The target is the IIA component of a glucose-subfamily PTS system.

Target sequence: MNTQDNINEQNQQSVILKAVVDGDIIPIDDVEDAIFSERMIGDGYGIIPKSSIIYSPVEGMISEVAVTKHAYYIELDSGYKILIHIGENTVLLNGEGFSTQVEKGDHITVGEQLGKVDLDFLKEKGYDVTISVIFLFDKSLSLEVDVHPQTDATAMDTIACQVTYQKAEPLN

Starting nanobody: QVQLVESGGGLVQAGGSLRLSCAASGFTVSDYAMAWYRQAPGKEREWVAAIALVGDRTKYADSVKGRFTISRDNAKNTVYLQMNSLKPEDTAVYYCYVFTINGYWGQGTQVTVSA

The two are predicted to dock like this:
Amino acid sequence: MNTQDNINEQNQQSVILKAVVDGDIIPIDDVEDAIFSERMIGDGYGIIPKSSIIYSPVEGMISEVAVTKHAYYIELDSGYKILIHIGENTVLLNGEGFSTQVEKGDHITVGEQLGKVDLDFLKEKGYDVTISVIFLFDKSLSLEVDVHPQTDATAMDTIACQVTYQKAEPLN
Amino acid sequence: QVQLVESGGGLVQAGGSLRLSCAASGFTVSDYAMAWYRQAPGKEREWVAAIALVGDRTKYADSVKGRFTISRDNAKNTVYLQMNSLKPEDTAVYYCYVFTINGYWGQGTQVTVSA
Repeated sequence: MNTQDNINEQNQQSVILKAVVDGDIIPIDDVEDAIFSERMIGDGYGIIPKSSIIYSPVEGMISEVAVTKHAYYIELDSGYKILIHIGENTVLLNGEGFSTQVEKGDHITVGEQLGKVDLDFLKEKGYDVTISVIFLFDKSLSLEVDVHPQTDATAMDTIACQVTYQKAEPLN
Repeated sequence: QVQLVESGGGLVQAGGSLRLSCAASGFTVSDYAMAWYRQAPGKEREWVAAIALVGDRTKYADSVKGRFTISRDNAKNTVYLQMNSLKPEDTAVYYCYVFTINGYWGQGTQVTVSA
């Protein structure tokens, strides 16, 4: 009887997050925004984009789309969430340079388009275009992320990171 | 409906202390990472301190480490910044920030540290 296999299936899960765009995959530590790079909300990878179409790295439900279309929360079947945040301080553009094909409540599959970003416009306005892809922390979650930094990644083909997660026991 | 209301700013002499408060409504502070930023005249807004959702982990900018402490009181739905050993270089408008998908800033509170 394989009691150990049952424990692993109950306690530990993994997901591979592929590059959401063509570009250069970087460690989250190298992202400028301290909230991302200091892992204050979760762990993941950064990517310096070379293309304009942003794809979903996971299957799930769109739980939020930013009013200005620069960011998405995607809820996995587990109930945990992935954040895709396009650029730095890009909420200040008030939606200019962004378009989306999704809205809150939509089902999304791996490799389906979320939206587009006008990279030339952002750069012309002086914005950092780096995209952060973050598996969000949860109070009941233990999370470990192994990032595969790589130049010239291909959207939805190149593995950007592996996420290992499990329910954490409550603190006494 | 999200609101962040900062208070506790003012004029203080170098070496003194202030405690800033950020009263939140429209969300529960324990469900989000929260941060303080500041902006001095003629400078870009800079991160000061953050408190994580999980484990109450805190992080600080090097310029304030050891002098400032971020904390939260979940019962009052409020985040604090305790500022000790204040320097004239700490003079700025201090903003409370909650990390949501859109991000939300408070309106800020002025801290002025005289020599």

Every structure and binding outcome here is computed rather than measured.

What is the net effect on binding of changing I to L at position 101 of the binder, numbering sequentially along the chain?

Result: A predicted gain. In CDR3, I101 rests against target E64, A66, A71, Y72 and Y73. Leucine keeps these, reaches target V65 and adds a backbone hydrogen bond to target H70. It is equally greasy but branches farther from the backbone, which may suit this surface. L101 joins the incumbent, the best design so far.

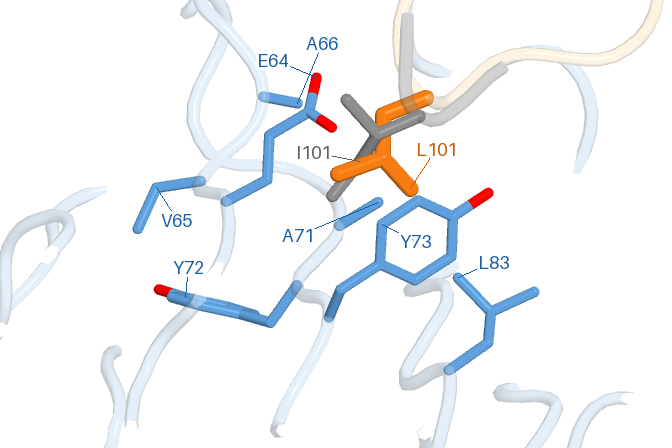
I to L at 101 beside target A66 and Y73, with the old side chain gray, the new one orange and target residues blue. Throughout, dashed lines are the polar contacts of just the one model drawn; the discussion ignores those that don't recur across predictions.

Where does a variant with A to L at position 50 and G to E at position 103 stand against the incumbent?

Result: Ahead, by prediction. In CDR2, A50 touches only target M40, while the longer leucine also covers target A34 and E38. In CDR3, G103 has no lasting contact, whereas glutamate lies against target V91, albeit near the like-charged target D33. Either change could be responsible, and both carry forward.

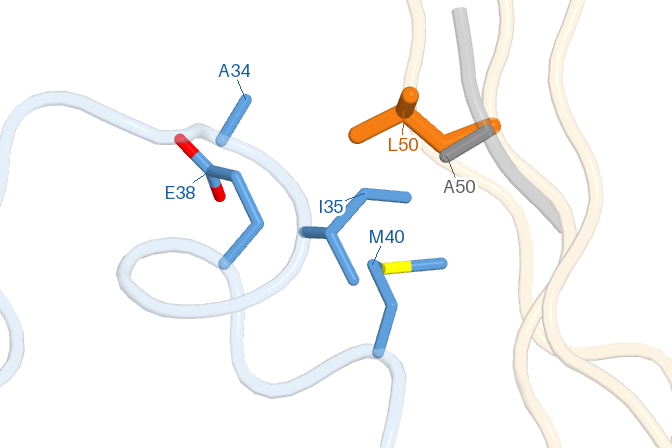
A to L at 50, with target A34, E38 and M40.

Would passing over T to R at position 100 mean missing a better binder?

Result: No, predicted binding declines sharply. T100 in CDR3 has no steady partner, and arginine gains only a backbone hydrogen bond to target Y73. Meanwhile, binder L53, V54 and L101 each lose a contact. In this setting, the long, charged side chain seems to unsettle the interface without finding a counter-charge.

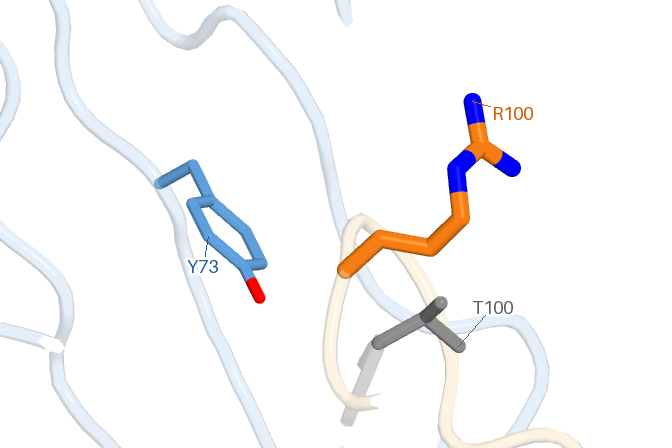
T to R at 100, with target Y73.

With N to G at position 102, does the binder become less sticky?

Result: Yes, much less in the prediction. N102 in CDR3 hydrogen-bonds to the backbone of target V67, while glycine only grazes target E64 and A66. The binder shifts, and its W47 and L50 come off target A34. The loop may, in this context, need that bond to stay placed.

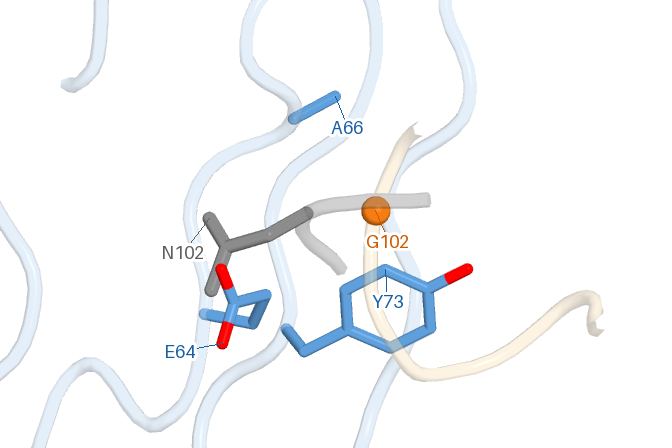
N to G at 102 near target E64 and A66, with the old binder overlaid on the new pose.

Does affinity go up or down with V to S at position 29, M to A at 34, T to R at 100 and N to G at 102 together?

Result: Up, as modelled. R100 now forms a salt bridge with target E64, while G102 gives up the bond to target V67 and brushes target H70 and H85. In CDR1, position 29 stays out of contact and the binder's new A34 just reaches target I35. Binder K59 and Y97 gain hydrogen bonds to target E38 and D33, respectively.

Two changes that each hurt alone thus belong to an improved design. Perhaps flexible glycine lets arginine reach its partner, but the CDR1 changes could matter too. All four enter the incumbent.

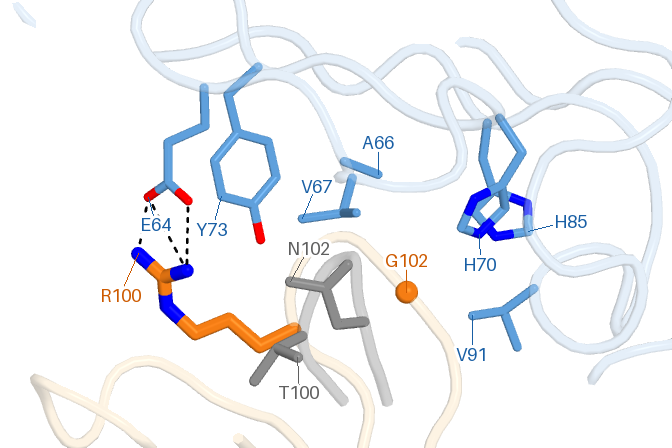
N to G at 102 and T to R at 100, with target E64, V67, H70 and H85.

Do L to P at position 50 and R to S at position 57 make the binder less effective?

Result: Yes, far less by prediction. Proline keeps target M40 but loses target A34 and E38. Serine lacks the hydrogen bond from R57 to the backbone of target R39. Both shorter side chains thin CDR2's hold on the same target loop, a likely source of the decline.

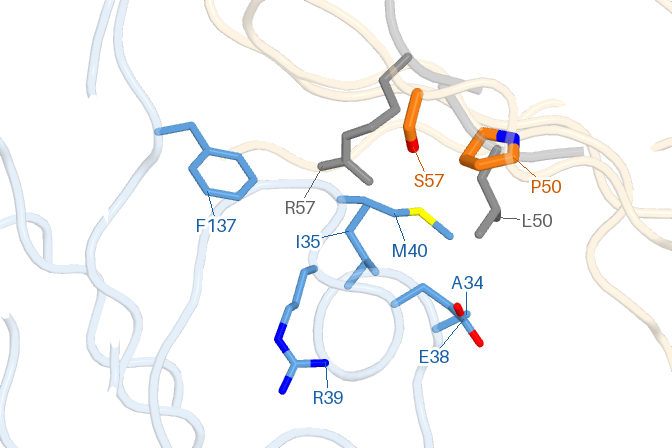
L to P at 50 and R to S at 57, with target A34, E38, R39 and M40.

What is the net effect of restoring two starting residues, L to A at position 50 and L to I at position 101?

Result: A predicted loss. Alanine touches only target M40. Isoleucine meets just target E64, surrendering leucine's packing on target A66, A71, Y72 and Y73. Two separate patches loosen, so neither change can take the blame alone.

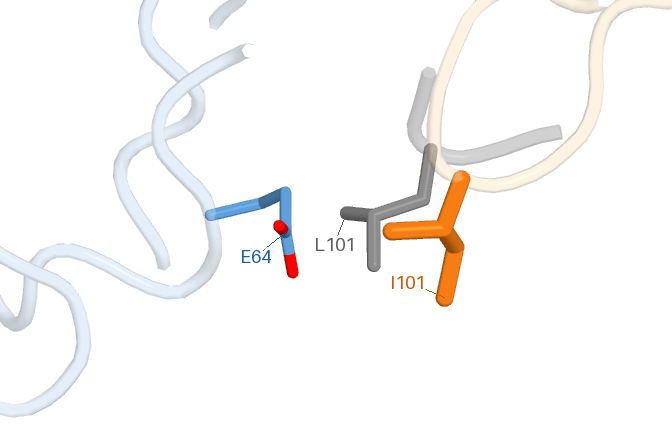
L to I at 101 near target E64, with the old binder overlaid on the new pose.

Where do I to L at position 51 and Y to W at position 97 leave the binder?

Result: Far behind the incumbent, as computed. Position 51 in CDR2 only skims target M40 either way. In CDR3, tryptophan still meets target I35 but lacks tyrosine's hydrogen bond to target D33. Binder A33 and F99 both lose target I35, hinting that the bigger ring crowds them away.

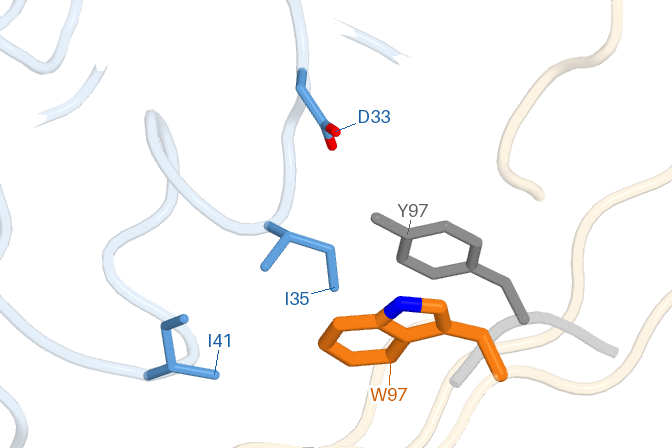
Y to W at 97, with target D33 and I35.

Would skipping V to R at position 54 with E to H at position 103 mean missing an improvement?

Result: No, binding is predicted to decline. In CDR2, V54 sits against target F137 and D138, whereas arginine hardly reaches target D138 and K139. By now, E103 hydrogen-bonds to target H70, H85 and N89. Histidine keeps the last two and replaces the charge repulsion with a bond to target D33, but loses target H70 and V91. That trade may not repay the lost packing.

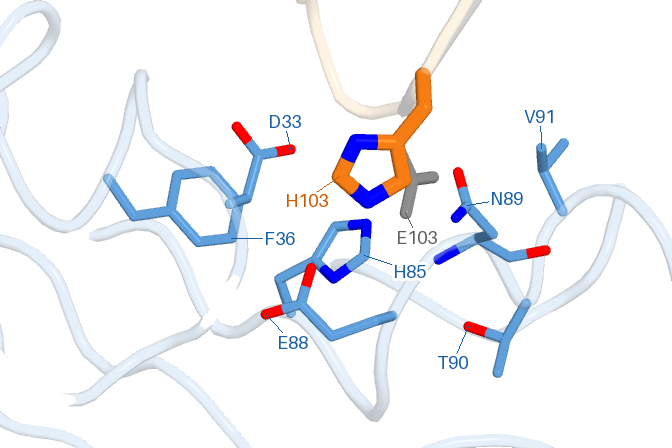
E to H at 103, with target D33, H85, N89 and V91.

Does the binder become less sticky with A to S at position 52 and L to I at position 101?

Result: No, it is predicted to be about as sticky. Serine in CDR2 lies against target M40 as alanine does. This time isoleucine keeps all of leucine's contacts and adds target E64 and V65, so its fit appears to depend on the surrounding sequence. The incumbent stays.

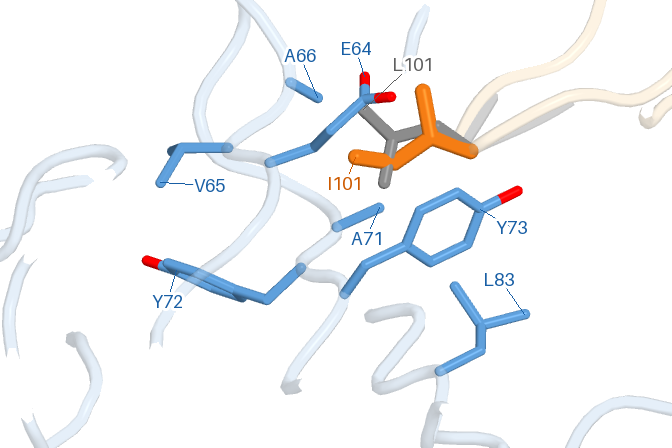
L to I at 101, with target E64, V65, A66 and Y73.

Do A to S at position 52 and L to W at position 101 push affinity up or down?

Result: Down, in the prediction. S52 again keeps target M40. Tryptophan touches target E64 and Y73 but loses target A66, A71 and Y72. Since this variant differs from the previous one only at 101, the ring is implicated, probably being too bulky to settle in.

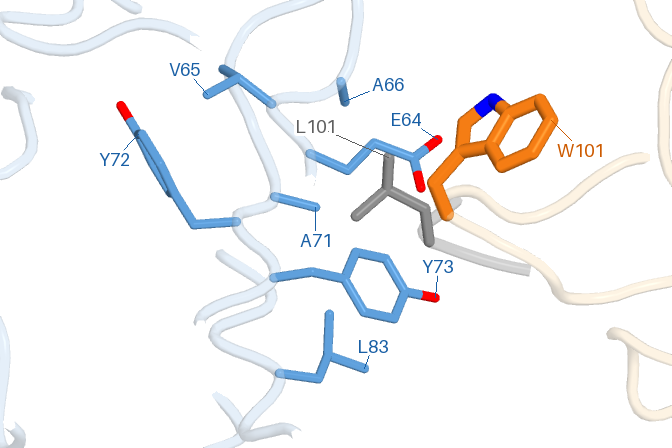
L to W at 101, with target E64, A66, A71 and Y73.

Is the binder less effective with A to G at position 33 and G to Y at position 102?

Result: Yes, predicted binding falls steeply. Losing the methyl group at 33 in CDR1 removes a contact with target I35. Tyrosine leans on target E64 and Y73, away from the histidines that glycine brushes. The pose moves, and binder A52 and K59 leave target M40. A large ring may be hard to house in this loop.

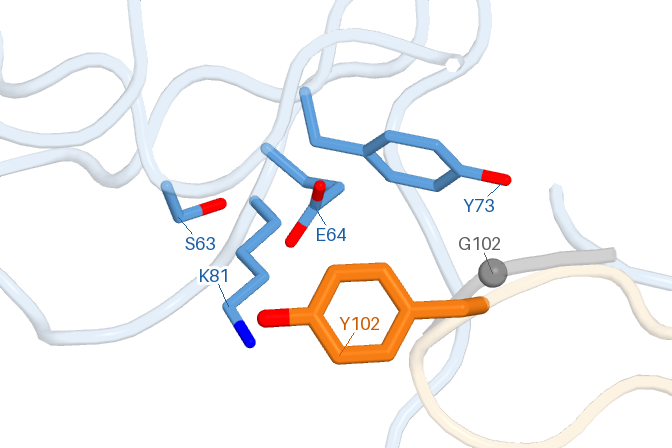
G to Y at 102 near target E64 and Y73, with the old binder overlaid on the new pose.

What is the net effect of K to F at position 59 and Y to G at position 97?

Result: A large predicted loss. K59 in CDR2 holds target E38 by a salt bridge, a hydrogen bond and packing, while uncharged phenylalanine retains only target M40. Glycine forfeits tyrosine's contacts with target D33 and I35. The binder repositions, plausibly because two polar anchors vanish together.

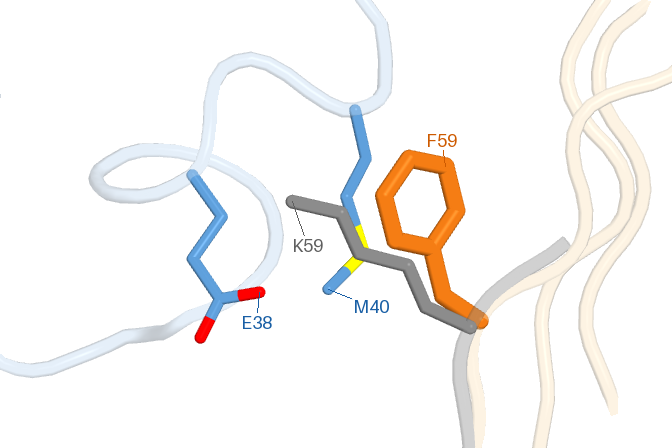
K to F at 59 near target E38 and M40, with the old binder overlaid on the new pose.

Where does the binder stand with A to V at position 33, I to Y at 51, Y to F at 97 and L to Q at 101?

Result: Far behind, by prediction. Valine trades target I35 for target M40 and I41, and position 51 remains peripheral. Phenylalanine lacks the hydroxyl that bonds to target D33. Polar glutamine abandons leucine's patch and only grazes target Y73 and K81. With four changes and a shifted pose, the cause cannot be isolated.

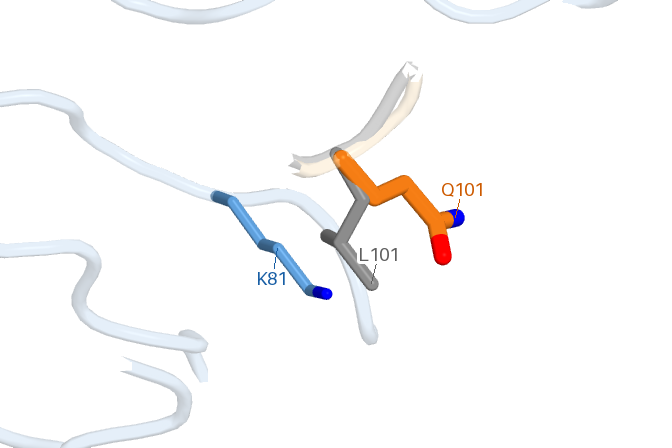
L to Q at 101 near target K81, with the old binder overlaid on the new pose.

Would we miss a better binder by setting aside L to A at position 50, R to T at 100, L to P at 101 and G to N at 102?

Result: No, modelled binding drops sharply. Alanine loses target A34 and E38, and threonine loses the salt bridge to target E64. Proline keeps a backbone bond to target Y73 but none of leucine's packing. In the altered pose, N102 does not recover its old bond to target V67, so restoring a residue need not restore its contacts.

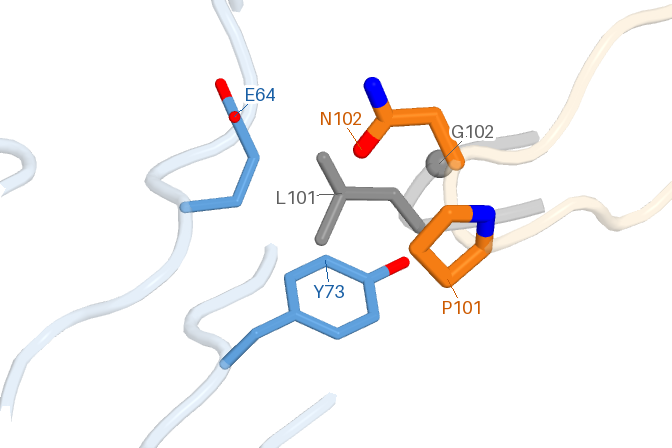
L to P at 101 and G to N at 102 near target E64 and Y73, with the old binder overlaid on the new pose.

With L to I at position 53 and L to P at position 101, is the binder less sticky?

Result: Yes, far less as computed. In CDR2, isoleucine preserves the backbone bond to target M40 and the packing on target I41, exchanging target L136 for F137. Proline retains only a touch on target Y73. Short and rigid, it is the likelier culprit.

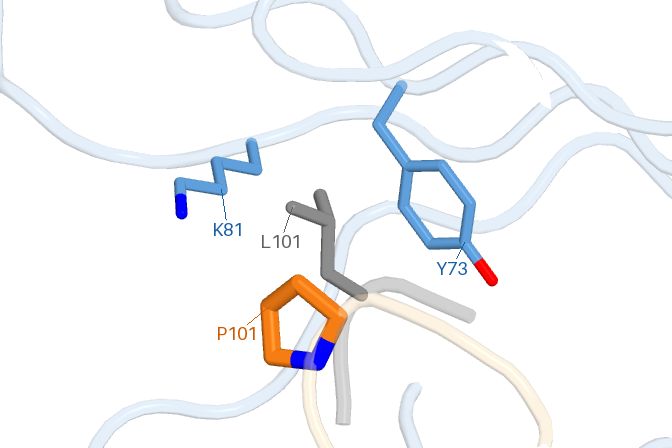
L to P at 101 near target Y73 and K81, with the old binder overlaid on the new pose.

Does F to Y at position 99 move affinity up or down?

Result: Neither, the prediction suggests. Both rings nestle among target I35, F36, I41, L83 and H85 from CDR3. The hydroxyl adds a hydrogen bond to target H85, which may merely repay the cost of taking it out of water. F99 stays.

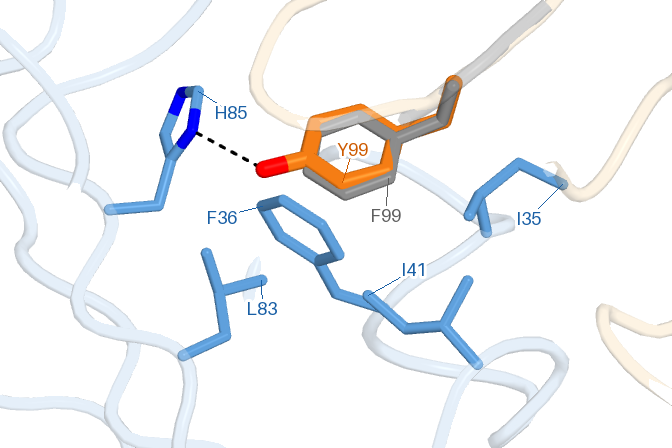
F to Y at 99, with target I35, F36, I41, L83 and H85.

Do Y to R at position 97 and E to S at position 103 make the binder less effective?

Result: No, it is predicted to be about equally effective. Arginine keeps target I35 and forms a salt bridge with target D33. Serine sheds the repulsion from that aspartate but also glutamate's hydrogen bonds to target H70, H85 and N89. Gains and losses may cancel, and the incumbent stays.

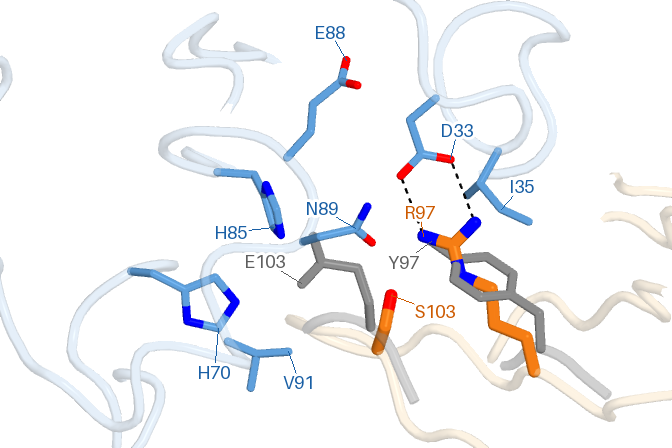
E to S at 103 and Y to R at 97, with target D33, H70, H85 and N89.

The best design overall carries S29, A34, L50, R100, L101, G102 and E103, and is predicted to bind far better than the starting nanobody.

Final sequence: QVQLVESGGGLVQAGGSLRLSCAASGFTSSDYAAAWYRQAPGKEREWVALIALVGDRTKYADSVKGRFTISRDNAKNTVYLQMNSLKPEDTAVYYCYVFRLGEYWGQGTQVTVSA

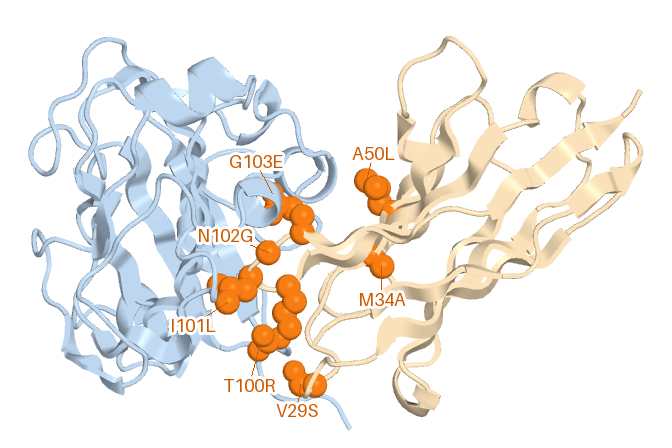
The final complex, with the target pale blue, the binder pale orange and side chains that differ from the start as orange spheres.

For this target, the predictions favor a hydrophobic center: F or Y at binder position 99 among target I35, F36, I41 and L83, and a medium aliphatic residue at 101, most reliably leucine, against target A66 and A71 to Y73. In CDR2, they favor L50 and a small residue at 52 over target M40, with L53 and V54 reaching target I41 and F137.

Around that center, they favor partners for the target's acids: Y at binder position 97 for target D33 (or R, alongside S103), K59 for target E38 and R100 for target E64. Binder R57 bonds to the backbone of target R39, and E103 links target H70, H85 and N89. R100 and G102 are favored only in combination, as tested with S29 and A34.

Variants are predicted to suffer when they shorten binder position 50, put proline, glutamine or tryptophan at 101, place a large ring at 102, or leave 97 without its bond to target D33, though these changes all came with others.